User: The target is a nuclear transport factor 2 family protein from Frankia sp. CN4.

Target sequence: MMAGMVPAFDEVARRLACADVVLEIFRSFDAHDIDGALEFYADDAVFLGVTGREAIKEKMRAGLAPNAARRSRHVIGNLQASALDSRVMLVRYTAVTHTLDGPGPYPPRSVLDQEQEHRCEPDGTMRVIRHHILWP

Starting minibinder sequence: MSRFEREAFELFREYASEEEAREMARGSAEIYARRDDPDEIVQMVRDANAFFLDDKMDQPDLIDFKRRLRAIAERS

This is the structural model for those sequences.
Amino acid sequence: MMAGMVPAFDEVARRLACADVVLEIFRSFDAHDIDGALEFYADDAVFLGVTGREAIKEKMRAGLAPNAARRSRHVIGNLQASALDSRVMLVRYTAVTHTLDGPGPYPPRSVLDQEQEHRCEPDGTMRVIRHHILWP
Amino acid sequence: MSRFEREAFELFREYASEEEAREMARGSAEIYARRDDPDEIVQMVRDANAFFLDDKMDQPDLIDFKRRLRAIAERS
Repeated sequence: MMAGMVPAFDEVARRLACADVVLEIFRSFDAHDIDGALEFYADDAVFLGVTGREAIKEKMRAGLAPNAARRSRHVIGNLQASALDSRVMLVRYTAVTHTLDGPGPYPPRSVLDQEQEHRCEPDGTMRVIRHHILWP
Repeated sequence: MSRFEREAFELFREYASEEEAREMARGSAEIYARRDDPDEIVQMVRDANAFFLDDKMDQPDLIDFKRRLRAIAERS
């Protein structure tokens, strides 16, 4: 096997950590756990047209209040993570959203390509610094 | 009320209550007033209203909404 075809263990570990962060974020969103989801975001993160973790939380709470009884399920696929530089990872994926109202079936409502940029902290923790929806 | 705000209100009203649509149109007009690029305006309006509108739109709605919002953002 050629050296250029086997990524360094550090890079592989970072890619796996990025995937875990994305999956935990959407699991938290599906559970309506905004505080838990935003623990994965940097305090200066950019999402939903605003900057700052607390501003993002406030915007999400306002948007979810009318839908508090709603059940959603995000299925994340086609996830790829790659280094932008020594400390920032670019993560791209597709989120398929299902609404779980009633006994089913639950066809997809939307299919949204998304990107996140993750900063790798010194302790190996990934934090979202930018979250971008690629609206169709 | 500006033409953009009025037309955006009518579009939002198809998916939201009158009160909700007014709030979204007002905020969207502020975005519009500070920018010249229709694609940037559309992106920012969609980001600012993401959770509210995404809940009410399936995929064809999202595609149609983009086209119609962009047409409103273009100066005719």

Advisor: All structures and outcomes here are computed rather than measured, with each substitution judged by how favorably the predicted interface is rated.

User: The first variant is P60A. Pro60, in the binder's fourth helix, makes no consistent contact with the target. What happens?

Advisor: It scores above the starting design and becomes the template. Ala60 makes no consistent contact either, but binder Phe51 now reaches target Phe29 and Phe47, and binder Asp54 hydrogen-bonds to target His74. Binder Gln43 loses a backbone hydrogen bond. Alanine suits a helix and restores the backbone NH that proline lacks, so the benefit may be indirect.

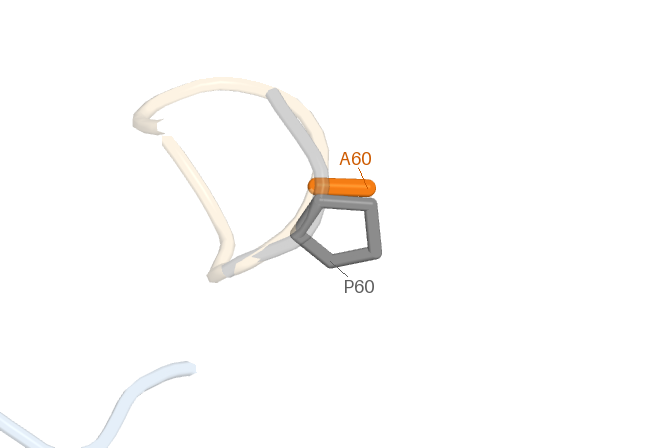
P60A, with no target residue near enough to draw; in the close-ups, the old side chain is gray, the new one orange and target residues blue. In every panel, a dashed line is a polar contact in that particular model; the text goes by what most predictions agree on, which may be fewer bonds.

User: Binder Asp54, in the third helix, hydrogen-bonds to target His74 and, through its backbone, to Arg109. What does D54L do?

Advisor: It scores level with the template, which stays. Leu54 gives up those bonds and lies against target Trp135, so nonpolar contact may make up for the polar ones lost.

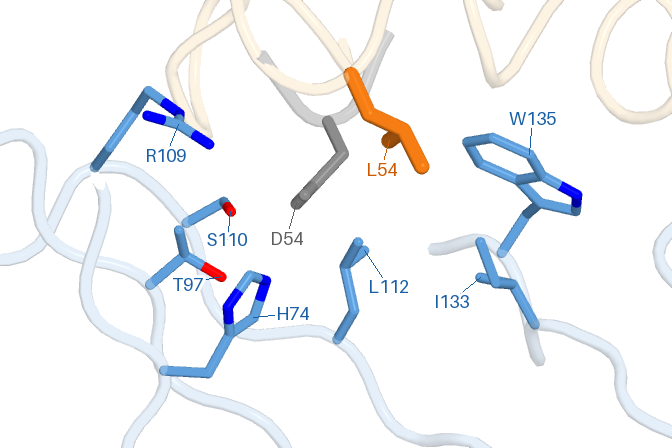
D54L, with target residues including His74, Arg109 and Trp135.

User: And D54E, which keeps the charge but lengthens the side chain?

Advisor: Again the score is about the same, and Asp54 stays. Glu54 hydrogen-bonds to target Thr97 and Ser110 and touches Leu112. This position seems able to find different partners for different side chains.

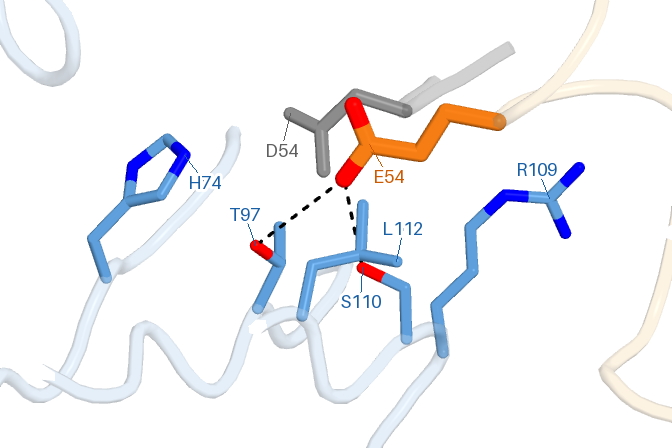
D54E, with target His74, Thr97, Arg109, Ser110 and Leu112.

User: Next door, binder Leu53 rests against target Trp135. How does L53Y fare?

Advisor: Far below the template. Tyr53 has no lasting contact with the target, the binder sits differently, and binder Asp47 loses its hydrogen bond to Trp135. The larger, more rigid side chain probably cannot fit as leucine does.

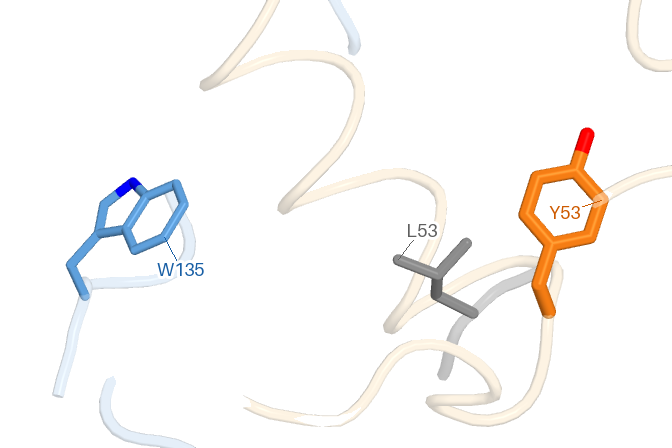
L53Y, with target Trp135.

User: Binder Gln43, also in the third helix, only grazes target His132, Ile133 and Trp135. What about Q43D?

Advisor: The variant scores far below the template, and the prediction cannot place the binder reliably. With no dependable contacts to read, I can only suggest that a short, negative side chain is a poor match for this target strand.

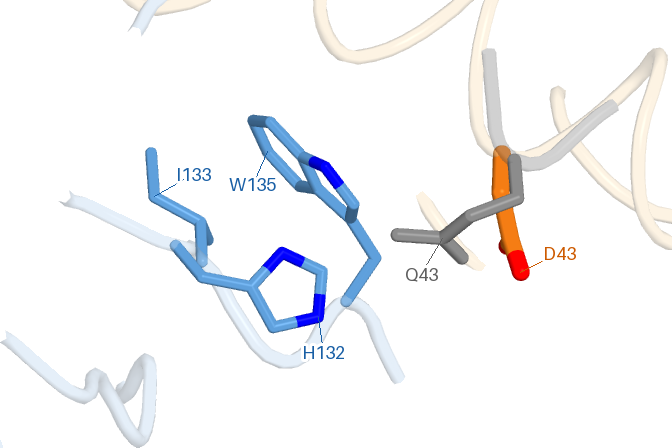
Q43D laid onto the template's pose, with target His132, Ile133 and Trp135.

User: The backbone of binder Ala48, in the same helix, hydrogen-bonds to target Lys59. What comes of A48T?

Advisor: It also falls far below the template, with no trustworthy binding arrangement. Threonine branches right beside the backbone, so it may crowd a close approach to the target or strain the helix.

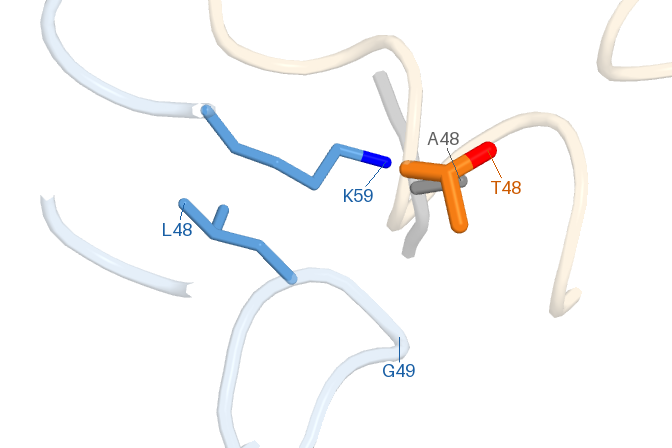
A48T laid onto the template's pose, with target Leu48, Gly49 and Lys59.

User: In the fourth helix, binder Gln59 hydrogen-bonds to the backbone of target Val111, and its own backbone bonds to that of Arg109. How does Q59S compare?

Advisor: It scores below the template. Ser59 keeps neither bond and finds no regular partner. Serine is likely too short to reach the target backbone as glutamine does.

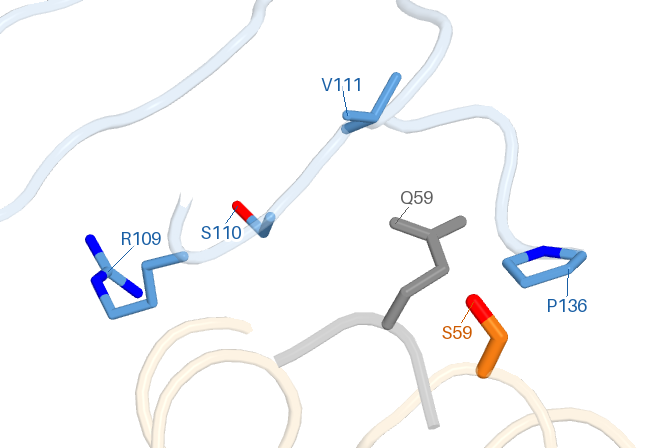
Q59S, with target Arg109, Ser110, Val111 and Pro136.

User: Further along that helix, binder Leu62 sits against target Trp135 and Pro136. What is the result of L62V?

Advisor: A score far below the template's, and the predicted placement becomes uncertain. Valine is shorter and less suited to a helix, and may leave a gap beside those nonpolar rings.

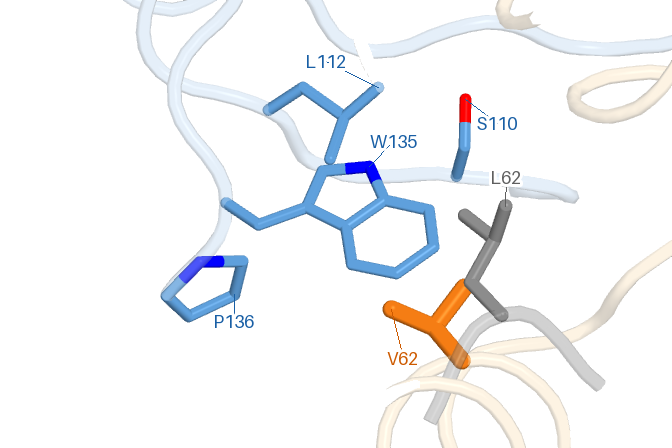
L62V laid onto the template's pose, with target Ser110, Leu112, Trp135 and Pro136.

User: Binder Lys66, a turn later, just brushes target Pro136. What does K66M do?

Advisor: This one comes in below the template. Met66 still only skims Pro136, but the binder moves, and its Asp47, Ala50 and Leu53 lose contacts with target Trp135. Lysine's charged tip may help set the binder's position, though its own contacts here do not show how.

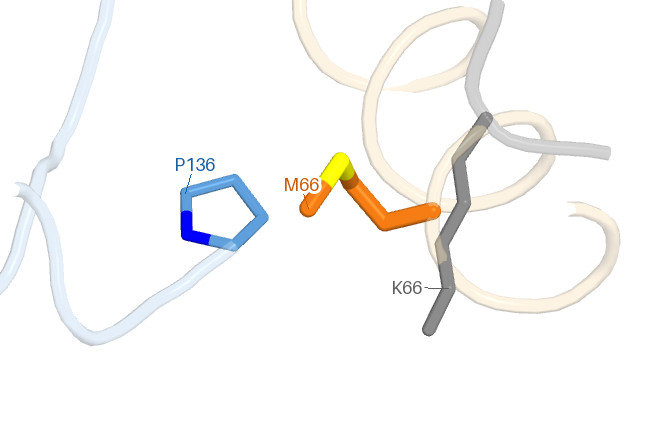
K66M, with target Pro136.

User: Binder Asp58, in the loop before the fourth helix, leans on target Arg109. What about D58E?

Advisor: The score drops below the template's. Glu58 no longer holds that contact, and binder Phe51 loses touch with target Phe29 and Phe47. The charge is unchanged, so aspartate's shorter length probably matters in this loop.

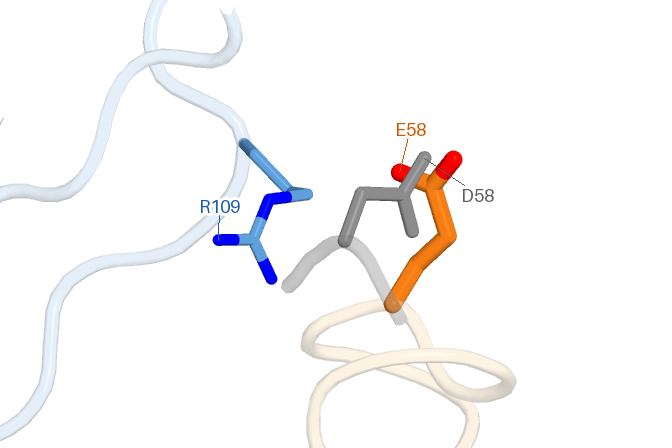
D58E, with target Arg109.

User: Back at binder Gln43, with its light touch on target His132, Ile133 and Trp135, how does Q43K fare?

Advisor: It roughly matches the template and is not carried forward. Lys43 hydrogen-bonds to target His132, while binder Val42 gains contact with Trp135 and binder Asp47 and Ala50 lose theirs. Given the aspartate result, this position may need length, the absence of negative charge, or both.

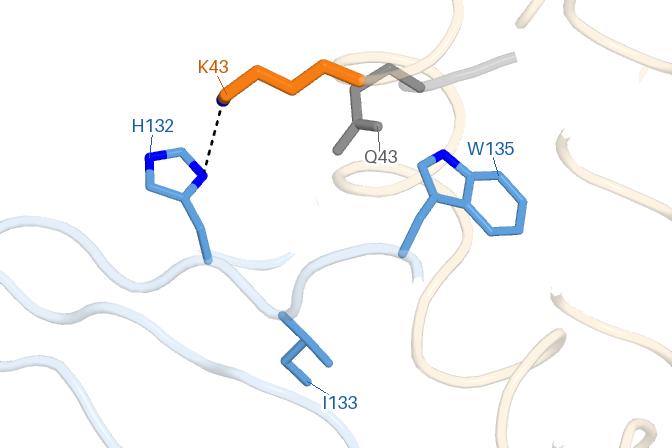
Q43K, with target His132, Ile133 and Trp135.

User: L62F puts an aromatic ring where binder Leu62 meets target Trp135 and Pro136. What happens?

Advisor: It scores far below the template. Phe62 touches the same residues, but binder Phe51 loses target Phe29 and Phe47, and binder Asp54 changes partners. Since both valine and phenylalanine do badly, the site appears to need leucine's size and shape.

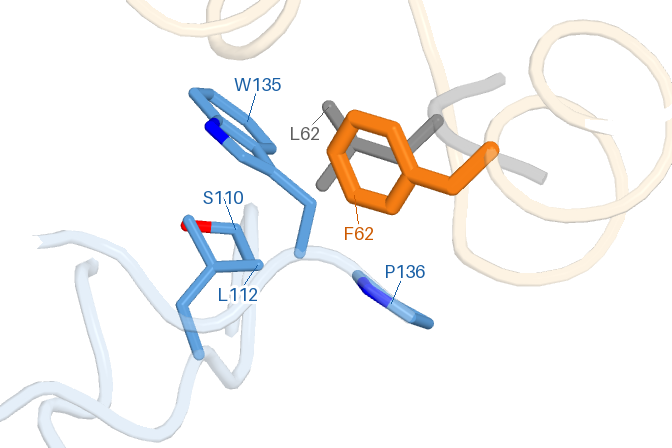
L62F, with target Ser110, Leu112, Trp135 and Pro136.

User: Binder Arg26, in the second helix, has no regular contact with the target. What does reversing its charge with R26E do?

Advisor: The variant scores above the template and replaces it, so the design now carries P60A and R26E. Glu26 has no regular contact either, yet the binder settles differently. Its Val42 gains contact with target Trp135 and its Gln43 bonds to the backbone of target Ile133, while its Asp47 and Ala50 lose Trp135. The contacts do not explain the gain, which might reflect a change in overall charge or within the binder.

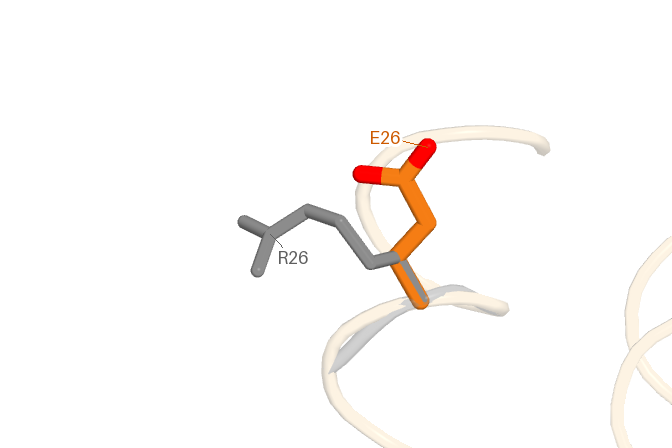
R26E, with the old binder laid onto the new pose and no target residue near enough to draw.

User: Binder Ile63, in the fourth helix, lies against target Pro136. How does I63V compare?

Advisor: It lands far below the new template. Val63 still touches Pro136, but the third helix reverts toward its earlier contacts, and binder Val42 loses target Trp135. Removing a methyl group may loosen the fit, though the contacts hardly account for so large a drop.

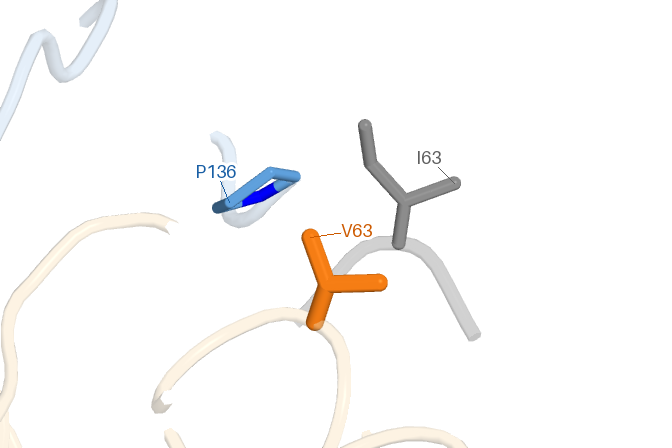
I63V, with target Pro136.

User: Binder Arg46, in the third helix, now runs along target Ile133, Leu134 and Trp135 and hydrogen-bonds to the backbone of Leu134. What about R46M?

Advisor: It scores above the template and is carried forward with P60A and R26E. Met46 touches only Trp135, but binder Gln43 gains contact with target His132, and binder Met44 with target Val46 and Gly49. Binder Val42 loses Trp135. A flexible, nonpolar side chain suits the tryptophan ring and may let the helix seat better.

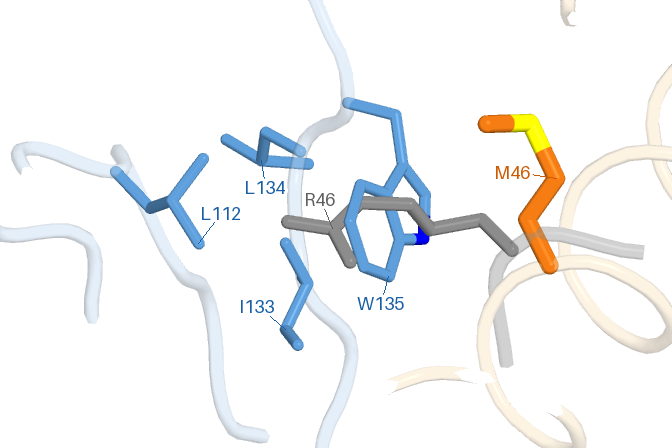
R46M, with target Leu112, Ile133, Leu134 and Trp135.

User: In this template, binder Leu53 rests against target Trp135. What does L53W give?

Advisor: A score below the template's. Trp53 keeps that contact, but binder Met44 loses target Val46 and Gly49, and binder Asp47 loses its bond to the backbone of target Ile133. As with tyrosine, extra bulk seems to disturb the helix's fit.

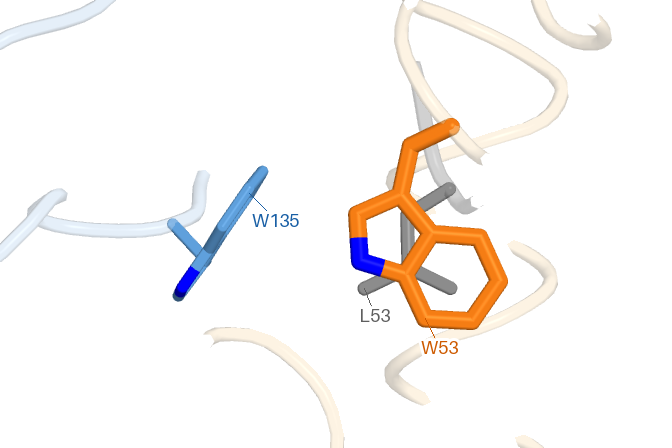
L53W, with target Trp135.

User: Binder Lys66 now lies along target Trp135 and hydrogen-bonds to its backbone. How does K66I fare?

Advisor: It falls below the template. Ile66 touches Trp135 and Pro136 but cannot make that side-chain bond, and binder Met44 loses target Val46 and Gly49. Both nonpolar replacements do worse than lysine, suggesting that its charged end is useful here.

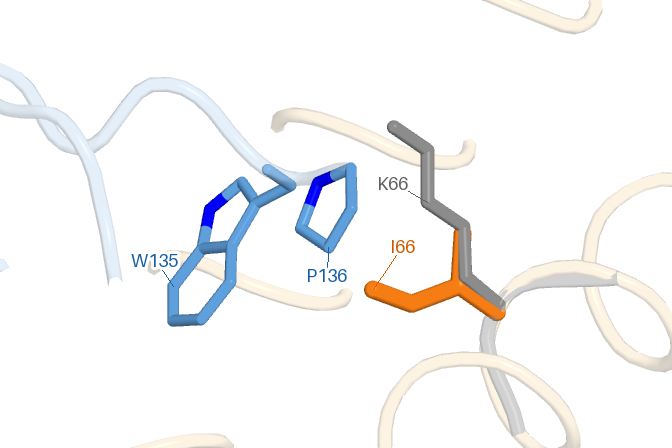
K66I, with the old binder laid onto the new pose, and target Trp135 and Pro136.

User: I63L swaps binder Ile63, still against target Pro136, for its isomer. What is the outcome?

Advisor: The variant scores below the template. Leu63 also touches Pro136, and no other contacts change, so they offer no explanation. Taken with valine, this suggests that both isoleucine's size and its branching matter.

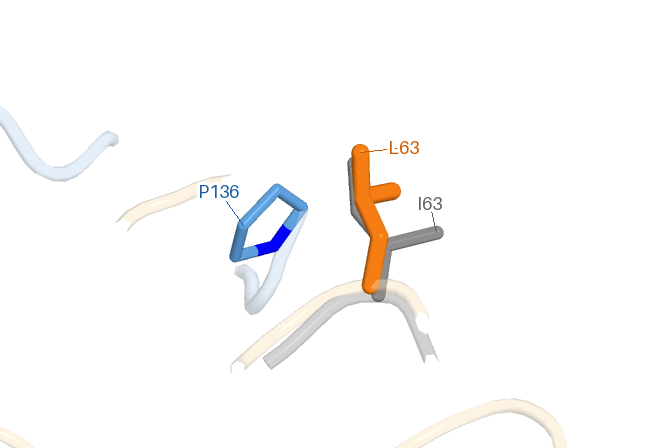
I63L, with target Pro136.

User: And L53V, which shortens binder Leu53 where it meets target Trp135?

Advisor: That scores below the template too. Val53 still reaches Trp135, but binder Met44 loses target Val46, and binder Asp47 loses its bonds to target His132 and Ile133. Larger and smaller replacements all do worse, so leucine probably gives the right spacing.

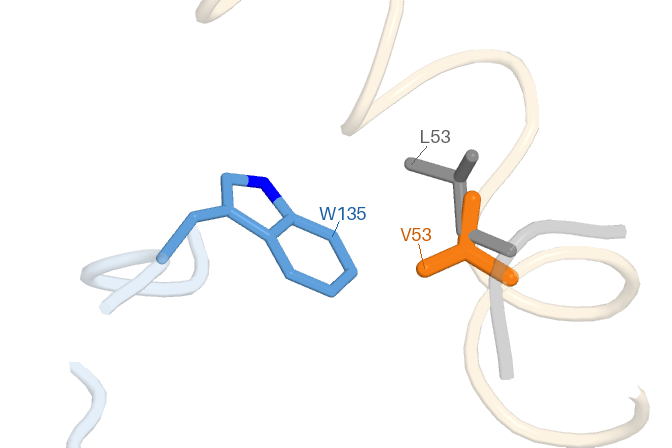
L53V, with target Trp135.

User: Which design is best overall?

Advisor: The one carrying P60A, R26E and R46M. It scores far above the starting design, and its interface is predicted with confidence.

Final sequence: MSRFEREAFELFREYASEEEAREMAEGSAEIYARRDDPDEIVQMVMDANAFFLDDKMDQADLIDFKRRLRAIAERS

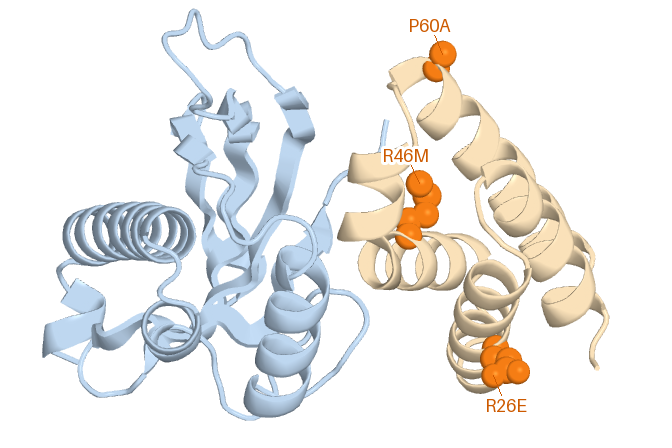
The whole final complex, with the target pale blue, the binder pale orange and the side chains that differ from the start as orange spheres.

User: So what does this target want from a binder?

Advisor: The predictions favor a close, largely nonpolar fit around target Trp135 and Pro136, supplied by the binder's third and fourth helices. Binder Met46, Ala50, Leu53 and Leu62 surround the tryptophan, while Gln59, Leu62 and Ile63 meet the proline. Binder Phe51 covers target Leu48, Met60, Gly63 and Leu64, and binder Met44 meets target Val46 and Gly49, although neither binder position was varied.

Polar contacts complete the modelled interface. Binder Asp47, also unvaried, hydrogen-bonds to target His132, Ile133 and Trp135, and binder Gln43 and Lys66 bond to the target's backbone. Binder Asp54 forms a salt bridge with target Arg109, but leucine or glutamate did about as well there.

On the binder, the predictions favor leucine at 53 and 62, isoleucine at 63, methionine over arginine at 46, alanine at 48, aspartate at 58 and a long polar side chain at 43, 59 and 66. Away from the contacts, they favor Ala60 and Glu26. They argue against aromatic rings or valine at 53 and 62, valine or leucine at 63, aspartate at 43, threonine at 48, glutamate at 58, serine at 59 and nonpolar replacements for Lys66.